# Editing a minibinder against an Ecp2 effector domain protein

The target was an Ecp2 effector protein domain-containing protein from sordariomyceta.

Target sequence: MQFWALLTAVMATVVSAFPLEAAEDTGVTFYEHVNFAGYHYTIPSINRCWPMPQTISQKVSSVRFSRSGVSCAVFRNRSCLPPVLYAGIRETIRDLHLIGIGDEVGSVFCSGINRDDALNEEWLDGWL

Starting binder, 64 residues: QELLRKFREFLRSSGNVEEAFGLFLNYIARNYGDDDEMTPEELEEYAAIMRAFEEYFRRRREAQ

Predicted structure:
Amino acid sequence: MQFWALLTAVMATVVSAFPLEAAEDTGVTFYEHVNFAGYHYTIPSINRCWPMPQTISQKVSSVRFSRSGVSCAVFRNRSCLPPVLYAGIRETIRDLHLIGIGDEVGSVFCSGINRDDALNEEWLDGWL
Amino acid sequence: QELLRKFREFLRSSGNVEEAFGLFLNYIARNYGDDDEMTPEELEEYAAIMRAFEEYFRRRREAQ
Repeated sequence: MQFWALLTAVMATVVSAFPLEAAEDTGVTFYEHVNFAGYHYTIPSINRCWPMPQTISQKVSSVRFSRSGVSCAVFRNRSCLPPVLYAGIRETIRDLHLIGIGDEVGSVFCSGINRDDALNEEWLDGWL
Repeated sequence: QELLRKFREFLRSSGNVEEAFGLFLNYIARNYGDDDEMTPEELEEYAAIMRAFEEYFRRRREAQ
């Protein structure tokens, strides 16, 4: 039971109202300025959409990965809807303008790239 | 339902839900850029896949 991660108040202001997941150290931090300067935001968890806080939305200029095994896609809108600005960000980028997406990020969806044993497609049919 | 079929293909070829989703987002990035707007039906499929993926990992954390 990880409802006490204090994410309730923070998540209600940042995310569009889903119950709290367990907080984890995602190791993925987005920054207002190049070279990890200015306001920053570490995403609370992987495997879901996170809008950037308004303080850095469409100002994000660098991203730091402090661990491996995470891959991120970034979007201009705040809801992780297409089009995708860039997919497959897996490592620290000191200046996002160098790949053409500086000051454009409004949301992010990160997922793990470690092996996973789930091959059962029935769960997908059950949700659609 | 083309998007759902593509996601199932990625699941089968990779054998891994997280990897399949990464491949799926790369596919979306390549095929639905600024000039290739999704239809309402495609957006609905995309949203359903996103919800299914998020729910899959929520259930896994609860089962652990």

All structures and binding outcomes described here were computed, and none was measured.

## Round 1: F57L

Binder F57, in helix 3, rested against target N47 and was changed to leucine. The predicted effect was strongly unfavorable, so the starting design remained the reference, the best design so far. The variant could not be placed on the target with confidence. A broad aromatic ring may have been needed to cover N47.

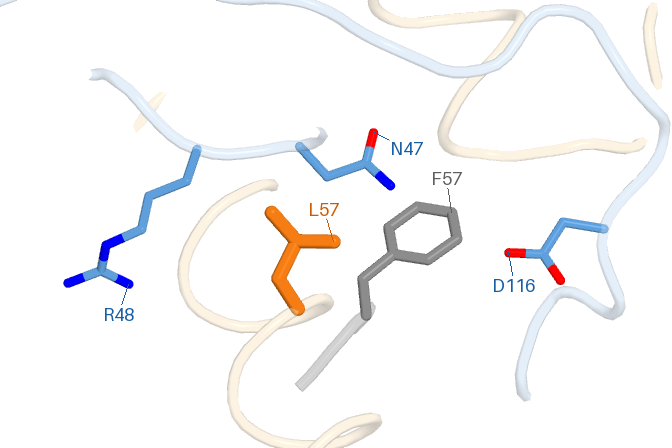
F57L beside target N47, R48 and D116, with the old side chain gray, the new one orange and target residues blue. Only one of the repeated predictions is pictured each time, with dashes for its possible hydrogen bonds; a bond that most other predictions lack is treated as absent in the text.

## Round 2: F53E

Binder F53, also in helix 3, lay against target N47, F109 and S111 before glutamate replaced it. The modelled interaction lost strength, and the edit was dropped. E53 kept only the F109 contact. Trading a ring for a carboxylate probably reduced packing and put a charge where shedding water was costly.

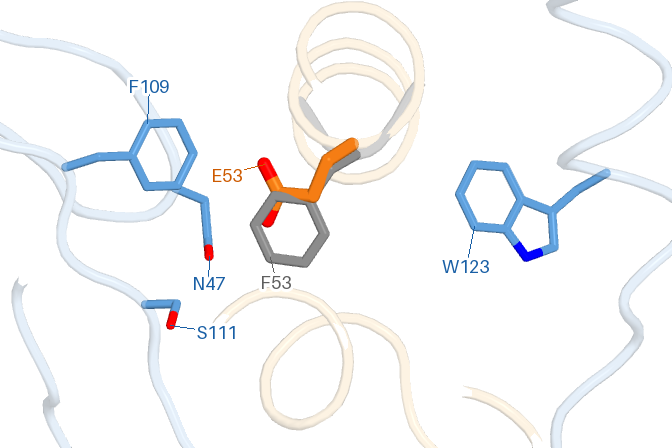
F53E with target N47, F109, S111 and W123.

## Round 3: L25I

Binder L25, in helix 2, grazed target A73, V84 and A87 and was swapped for isoleucine. This variant was predicted to bind more tightly and became the reference. I25 grazed the same residues, so the contacts did not explain the gain. Its branched shape may have suited this nonpolar patch better.

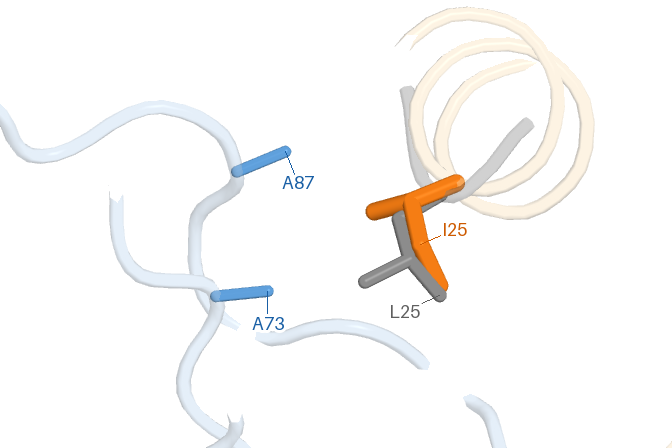
L25I with target A73 and A87.

## Round 4: E18T

Binder E18, in helix 2, touched target G112 and hydrogen-bonded to its backbone. Set against the reference, the threonine variant was an equivalent binder in the model and was not kept. T18 still touched G112 but hydrogen-bonded to target D117, which binder V17 and F57 now also contacted. One polar contact apparently substituted for another.

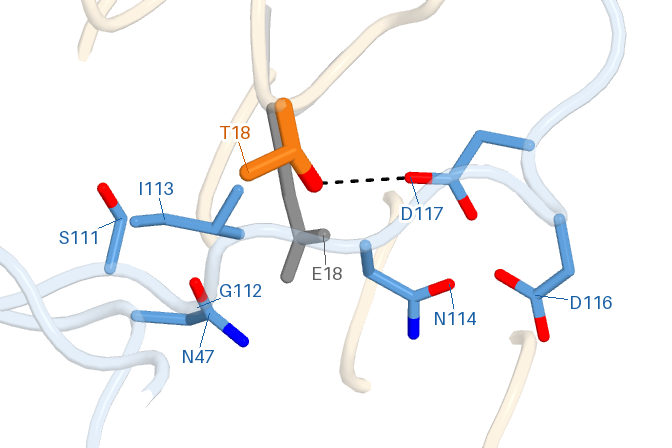
E18T with target N47, G112, D116 and D117.

## Round 5: E54G

Binder E54, in helix 3, packed against target R48 and F109. Replacing it with glycine was computed to be highly unfavorable, and the reference stood. G54 only brushed target N47, and binder E18 lost its hydrogen bond to target G112. Removing the side chain probably left a gap, and glycine also tends to destabilize helices.

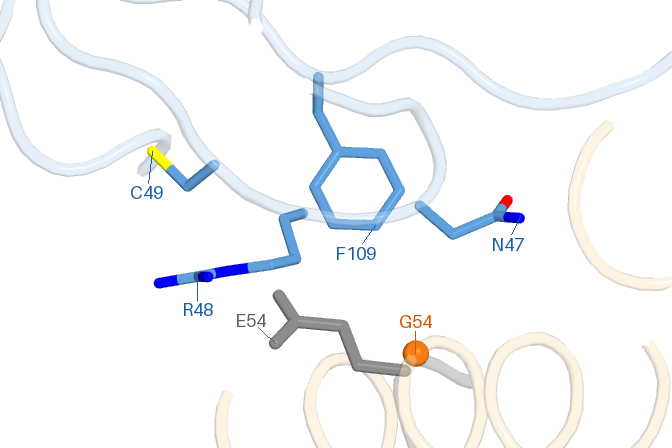
E54G with target N47, R48, C49 and F109.

## Round 6: F57W

Binder F57, the ring on target N47, was enlarged to tryptophan. The predicted interaction kept its strength, and F57 was retained. W57 still covered N47, although the bond from binder E18 to target G112 disappeared. Together with the leucine result, this suggested that the site favored an aromatic face but did not reward a larger one.

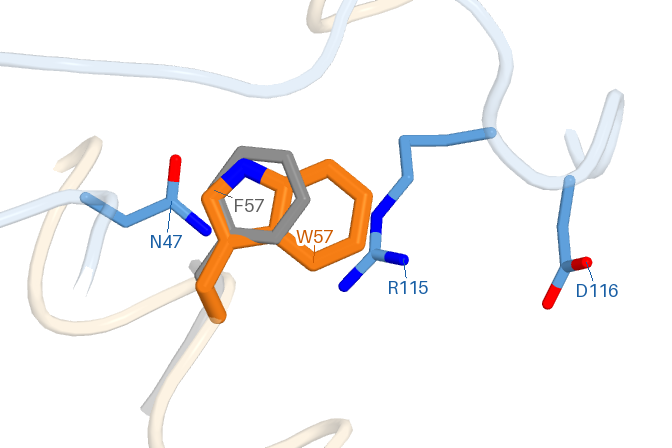
F57W with target N47, R115 and D116.

## Round 7: G15K and G33S

Two binder loop glycines changed together: G15, which skimmed target D117 and L119, and G33, which skimmed target P83. The pair was predicted to tighten binding, and both edits joined L25I in the reference.

The new side chains remained peripheral, with K15 also brushing target A118. Binder N16 gained a hydrogen bond to the backbone of target R115, and binder F21 and I28 gained packing on target S111 and V84, respectively. Binder F53 lost contacts, as did E18. Less flexible loops, or a lysine near acidic D117, may have helped, but neither edit could be credited alone.

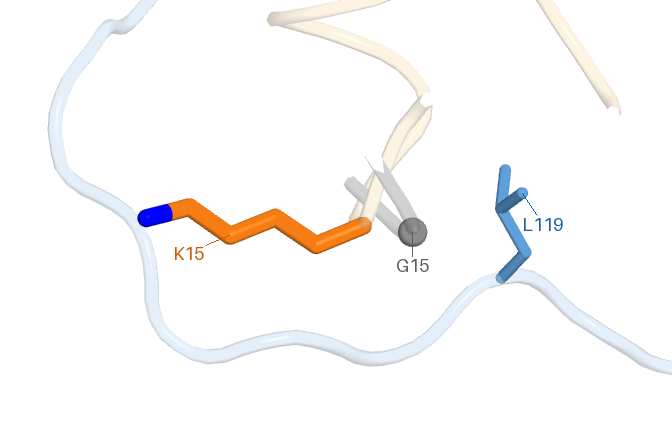
G15K with target L119.

## Round 8: E54D

Binder E54, lying on target R48 and F109, was shortened to aspartate. The model made this a much weaker binder than the reference, and it was discarded. D54 only grazed target N47 and R48, while binder helix 1 shifted from target W127 toward L124, D125 and L128. Because the charge was preserved, this result and the glycine one both pointed to glutamate's reach, though aspartate is also a poorer helix former.

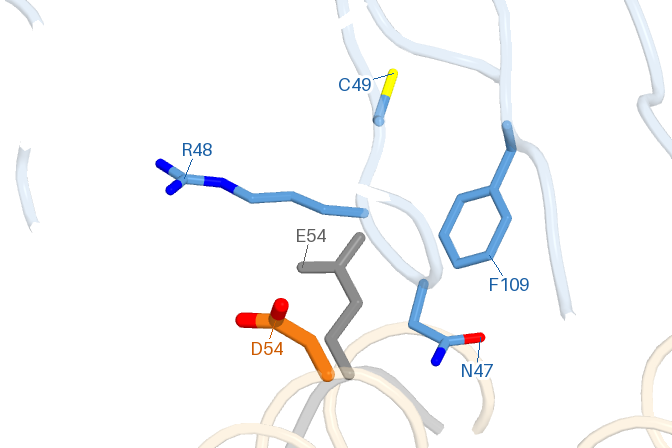
E54D with target N47, R48, C49 and F109.

## Round 9: E18K

In the current reference, binder E18 touched target G112 and R115 and formed a salt bridge with the latter. Reversing its charge with lysine was predicted to be very unfavorable, so E18 stayed. K18 kept only G112, and binder N16 lost its bond to the R115 backbone. Since neutral threonine had been tolerated, repulsion from R115 was a likelier cause than loss of the acid alone.

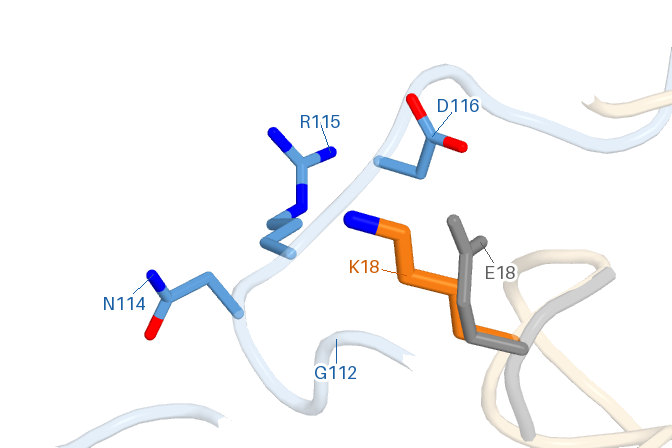
E18K with target G112, N114, R115 and D116.

## Round 10: E18N and R60E

These edits changed binder E18, paired with target R115, and binder R60 in helix 3, which paired with target D117 but also sat near R115's like charge. The modelled interaction held about level, and neither edit was adopted. N18 touched G112, E60 found no lasting partner, and helix 1 shifted as in round 8. The two salt bridges seemed dispensable, perhaps because they were exposed to water, although opposing effects could have cancelled.

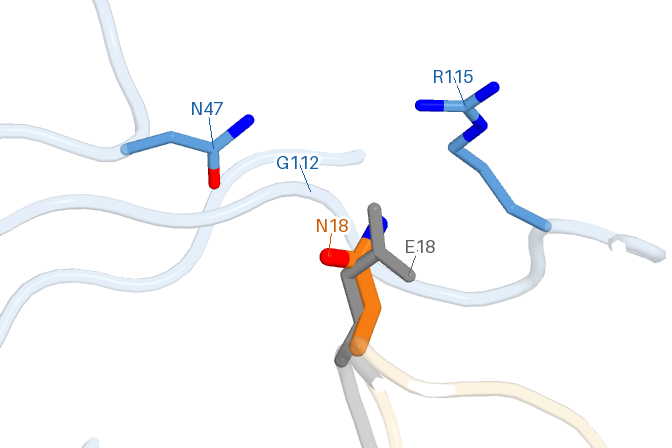
E18N with target N47, G112 and R115.

## Round 11: I25E and F57W

Binder I25, near target A73, V84 and A87, became glutamate, while binder F57, on target N47, became tryptophan. Predicted binding was far looser, and the reference was unchanged. No reliable bound arrangement emerged. F57W alone had been tolerated in an earlier reference, so suspicion fell on I25E, which brought a charge to a nonpolar patch.

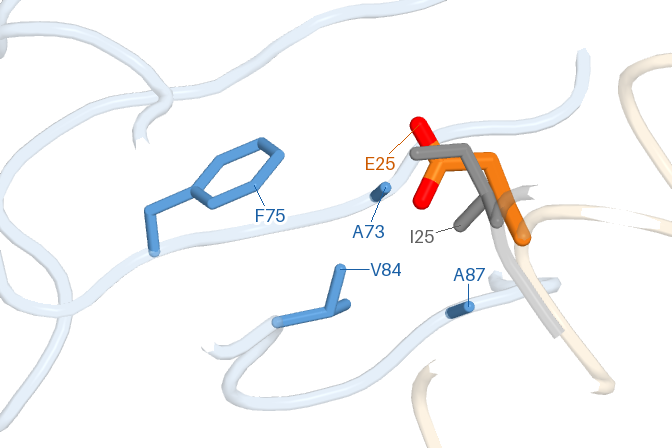
I25E with target A73, F75, V84 and A87.

## Round 12: F21W

Binder F21, in helix 2, packed against target F109 and S111 and was enlarged to tryptophan. This variant was a stronger binder in the prediction and became the reference.

W21 kept F109 but no longer packed on S111. Binder E18 gained packing and a hydrogen bond with target N47. In helix 1, binder L4 reached target L128, while F7 and R8 gave up contacts with target W127. The larger ring may have filled the space beside F109 better and adjusted how the whole binder sat.

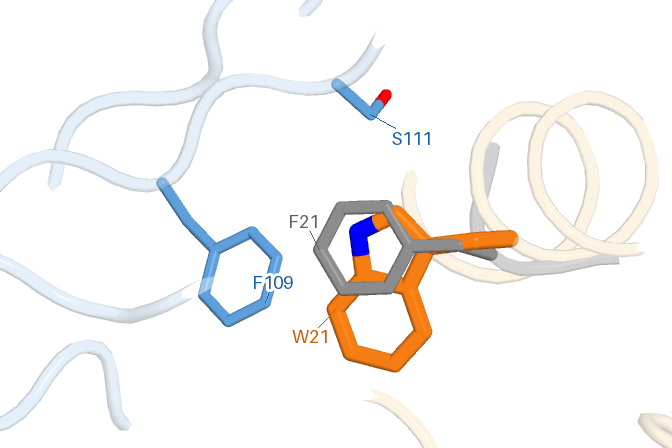
F21W with target F109 and S111.

## Round 13: N26P

Binder N26, in helix 2, made only glancing contact with target A87. Proline there had no clear computed effect and was not kept. P26 stayed just as peripheral. Binder Y46 lost its hydrogen bond to the backbone of target C80, while binder M50 gained packing on that cysteine. Proline usually disrupts a helix, and the contacts did not explain its tolerance here.

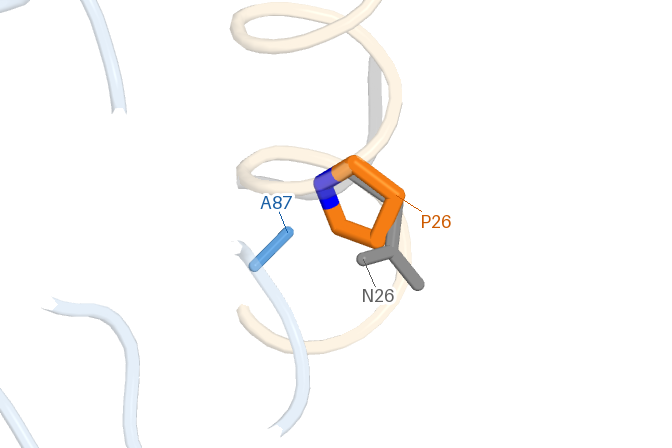
N26P with target A87.

## Round 14: N26E and R58Q

Binder N26, at the edge of target A87, changed along with binder R58, a helix 3 residue with no consistent target partner. The interaction was predicted to keep its strength, and the reference stood. E26 brushed target A87 and R90 without forming a salt bridge, and Q58 remained unengaged. Both positions probably lay too far out to matter much.

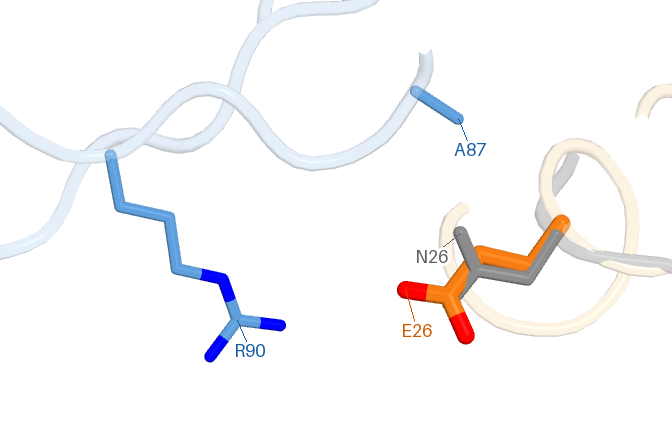
N26E with target A87 and R90.

## Round 15: R12K

Binder R12, in helix 1, had formed a salt bridge with target E121 in the starting design but now scarcely reached it. The lysine variant was indistinguishable from the reference in the model and was set aside. K12 made no stable target contact. The edit preserved the charge, and there was apparently little interaction left to lose.

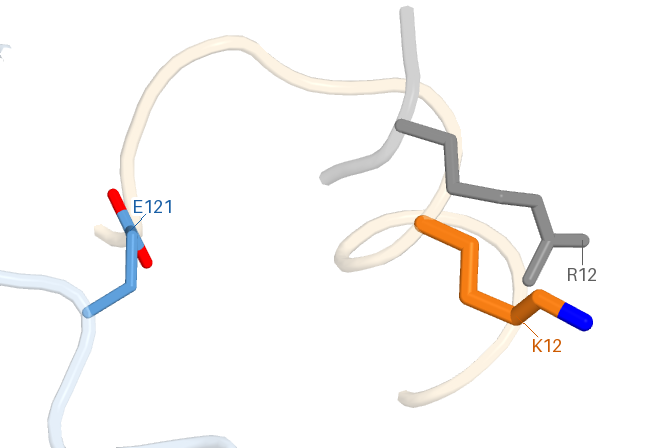
R12K with target E121.

## Round 16: M50E

Binder M50, in helix 3, rested on target F109 before becoming glutamate. The variant was predicted to be a weaker binder, so methionine stayed. E50 still touched F109, but binder N16 and E18 lost their hydrogen bond and salt bridge to target R115. As at position 53, a carboxylate was probably a poor substitute for a nonpolar side chain beside this ring.

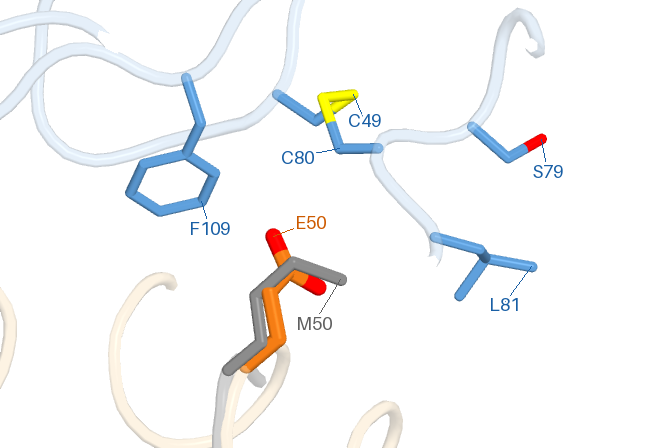
M50E with target C49, C80, L81 and F109.

## Round 17: W21F and F57L

Binder W21, on target F109, reverted to phenylalanine, and binder F57, on target N47, became leucine. The combination was strongly unfavorable in the prediction and was dropped. The model found no dependable placement for the binder. Both edits probably contributed, since one undid the gain of round 12 and the other had abolished confident placement by itself in round 1.

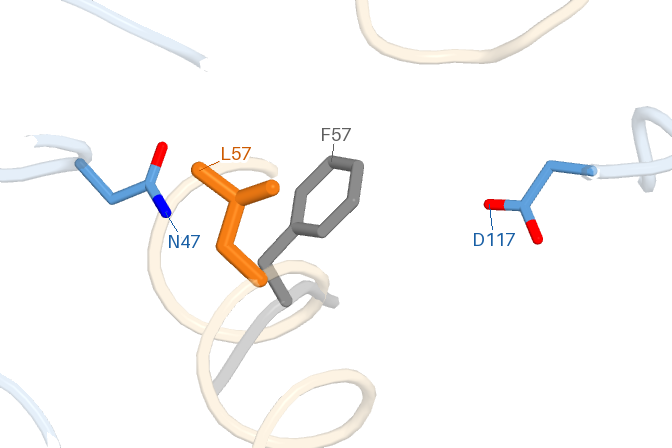
F57L with target N47 and D117.

## Round 18: L4F and D34S

Binder L4, in helix 1, lay against target L128, and binder loop residue D34 formed a salt bridge with target R76. With both edited, the computed interaction lost strength, and the reference remained. F4 packed on target W127 instead, S34 merely brushed target P83, and binder E18 lost its hydrogen bonds to target N47 and G112. The missing salt bridge, repositioning by the bulkier ring, or both could have been responsible.

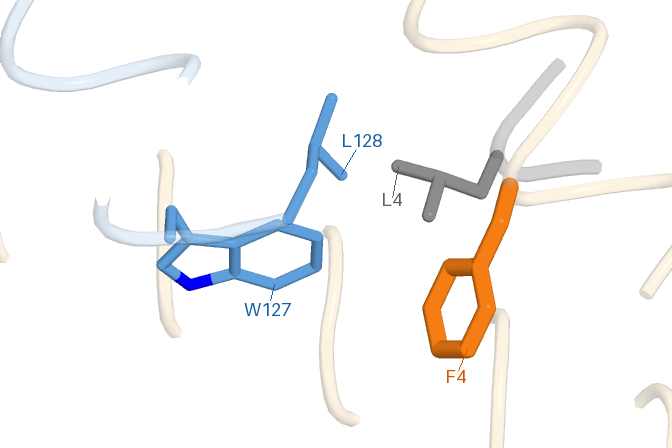
L4F with target W127 and L128.

## Round 19: F7M

Binder F7, in helix 1, lightly touched target L124 and L128 and was replaced with methionine. Predicted binding was about the same, and the edit was not kept. M7 packed on L124, and binder L11 gained contact with target W123. Either nonpolar side chain seemed adequate, and added contacts did not by themselves signal improvement.

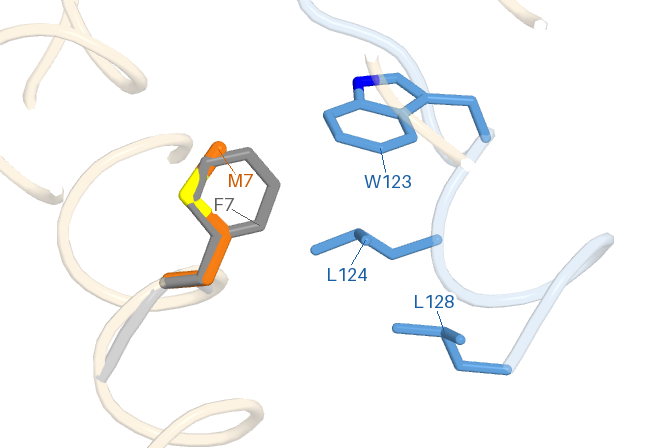
F7M with target W123, L124 and L128.

## The final design

The best design overall came from round 12 and carried G15K, F21W, L25I and G33S. It was predicted to bind far better than the start, with a confidently modelled interface.

Final binder: QELLRKFREFLRSSKNVEEAWGLFINYIARNYSDDDEMTPEELEEYAAIMRAFEEYFRRRREAQ

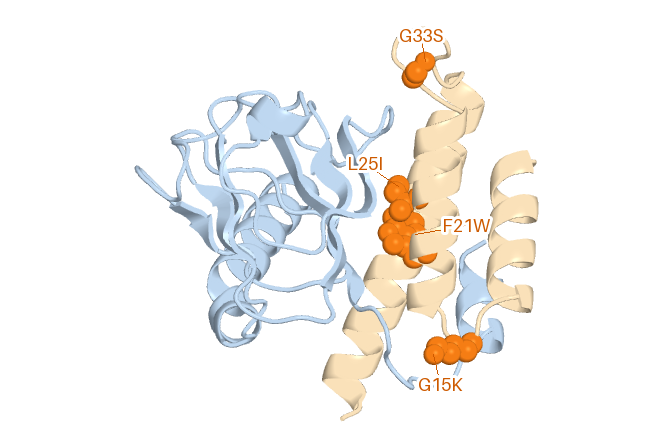
The final complex, with the target pale blue, the binder pale orange and side chains that differ from the start as orange spheres.

## What the target wanted from a binder

The predictions favored close packing around target F109, N47 and R48. On the binder, that meant tryptophan at 21, nonpolar side chains such as M50 and F53, an aromatic ring at 57, and the full length of glutamate at 54. Isoleucine was preferred at 25, where it packed on target F75 and V84 in the final complex. K15 and S33 were supported only as a pair.

Binder position 18, near target G112 and R115, accepted glutamate or a small neutral polar residue, while 7, 12, 26 and 58 tolerated the changes tried. Binder Y46, on target C80, L81 and P82, and Y56, on target N120 and W123, also formed part of the modelled interface but were never edited.

The predictions argued against acids at binder positions 50, 53 and probably 25, lysine at 18, leucine at 57, a shortened side chain at 54, and combining L4F with D34S.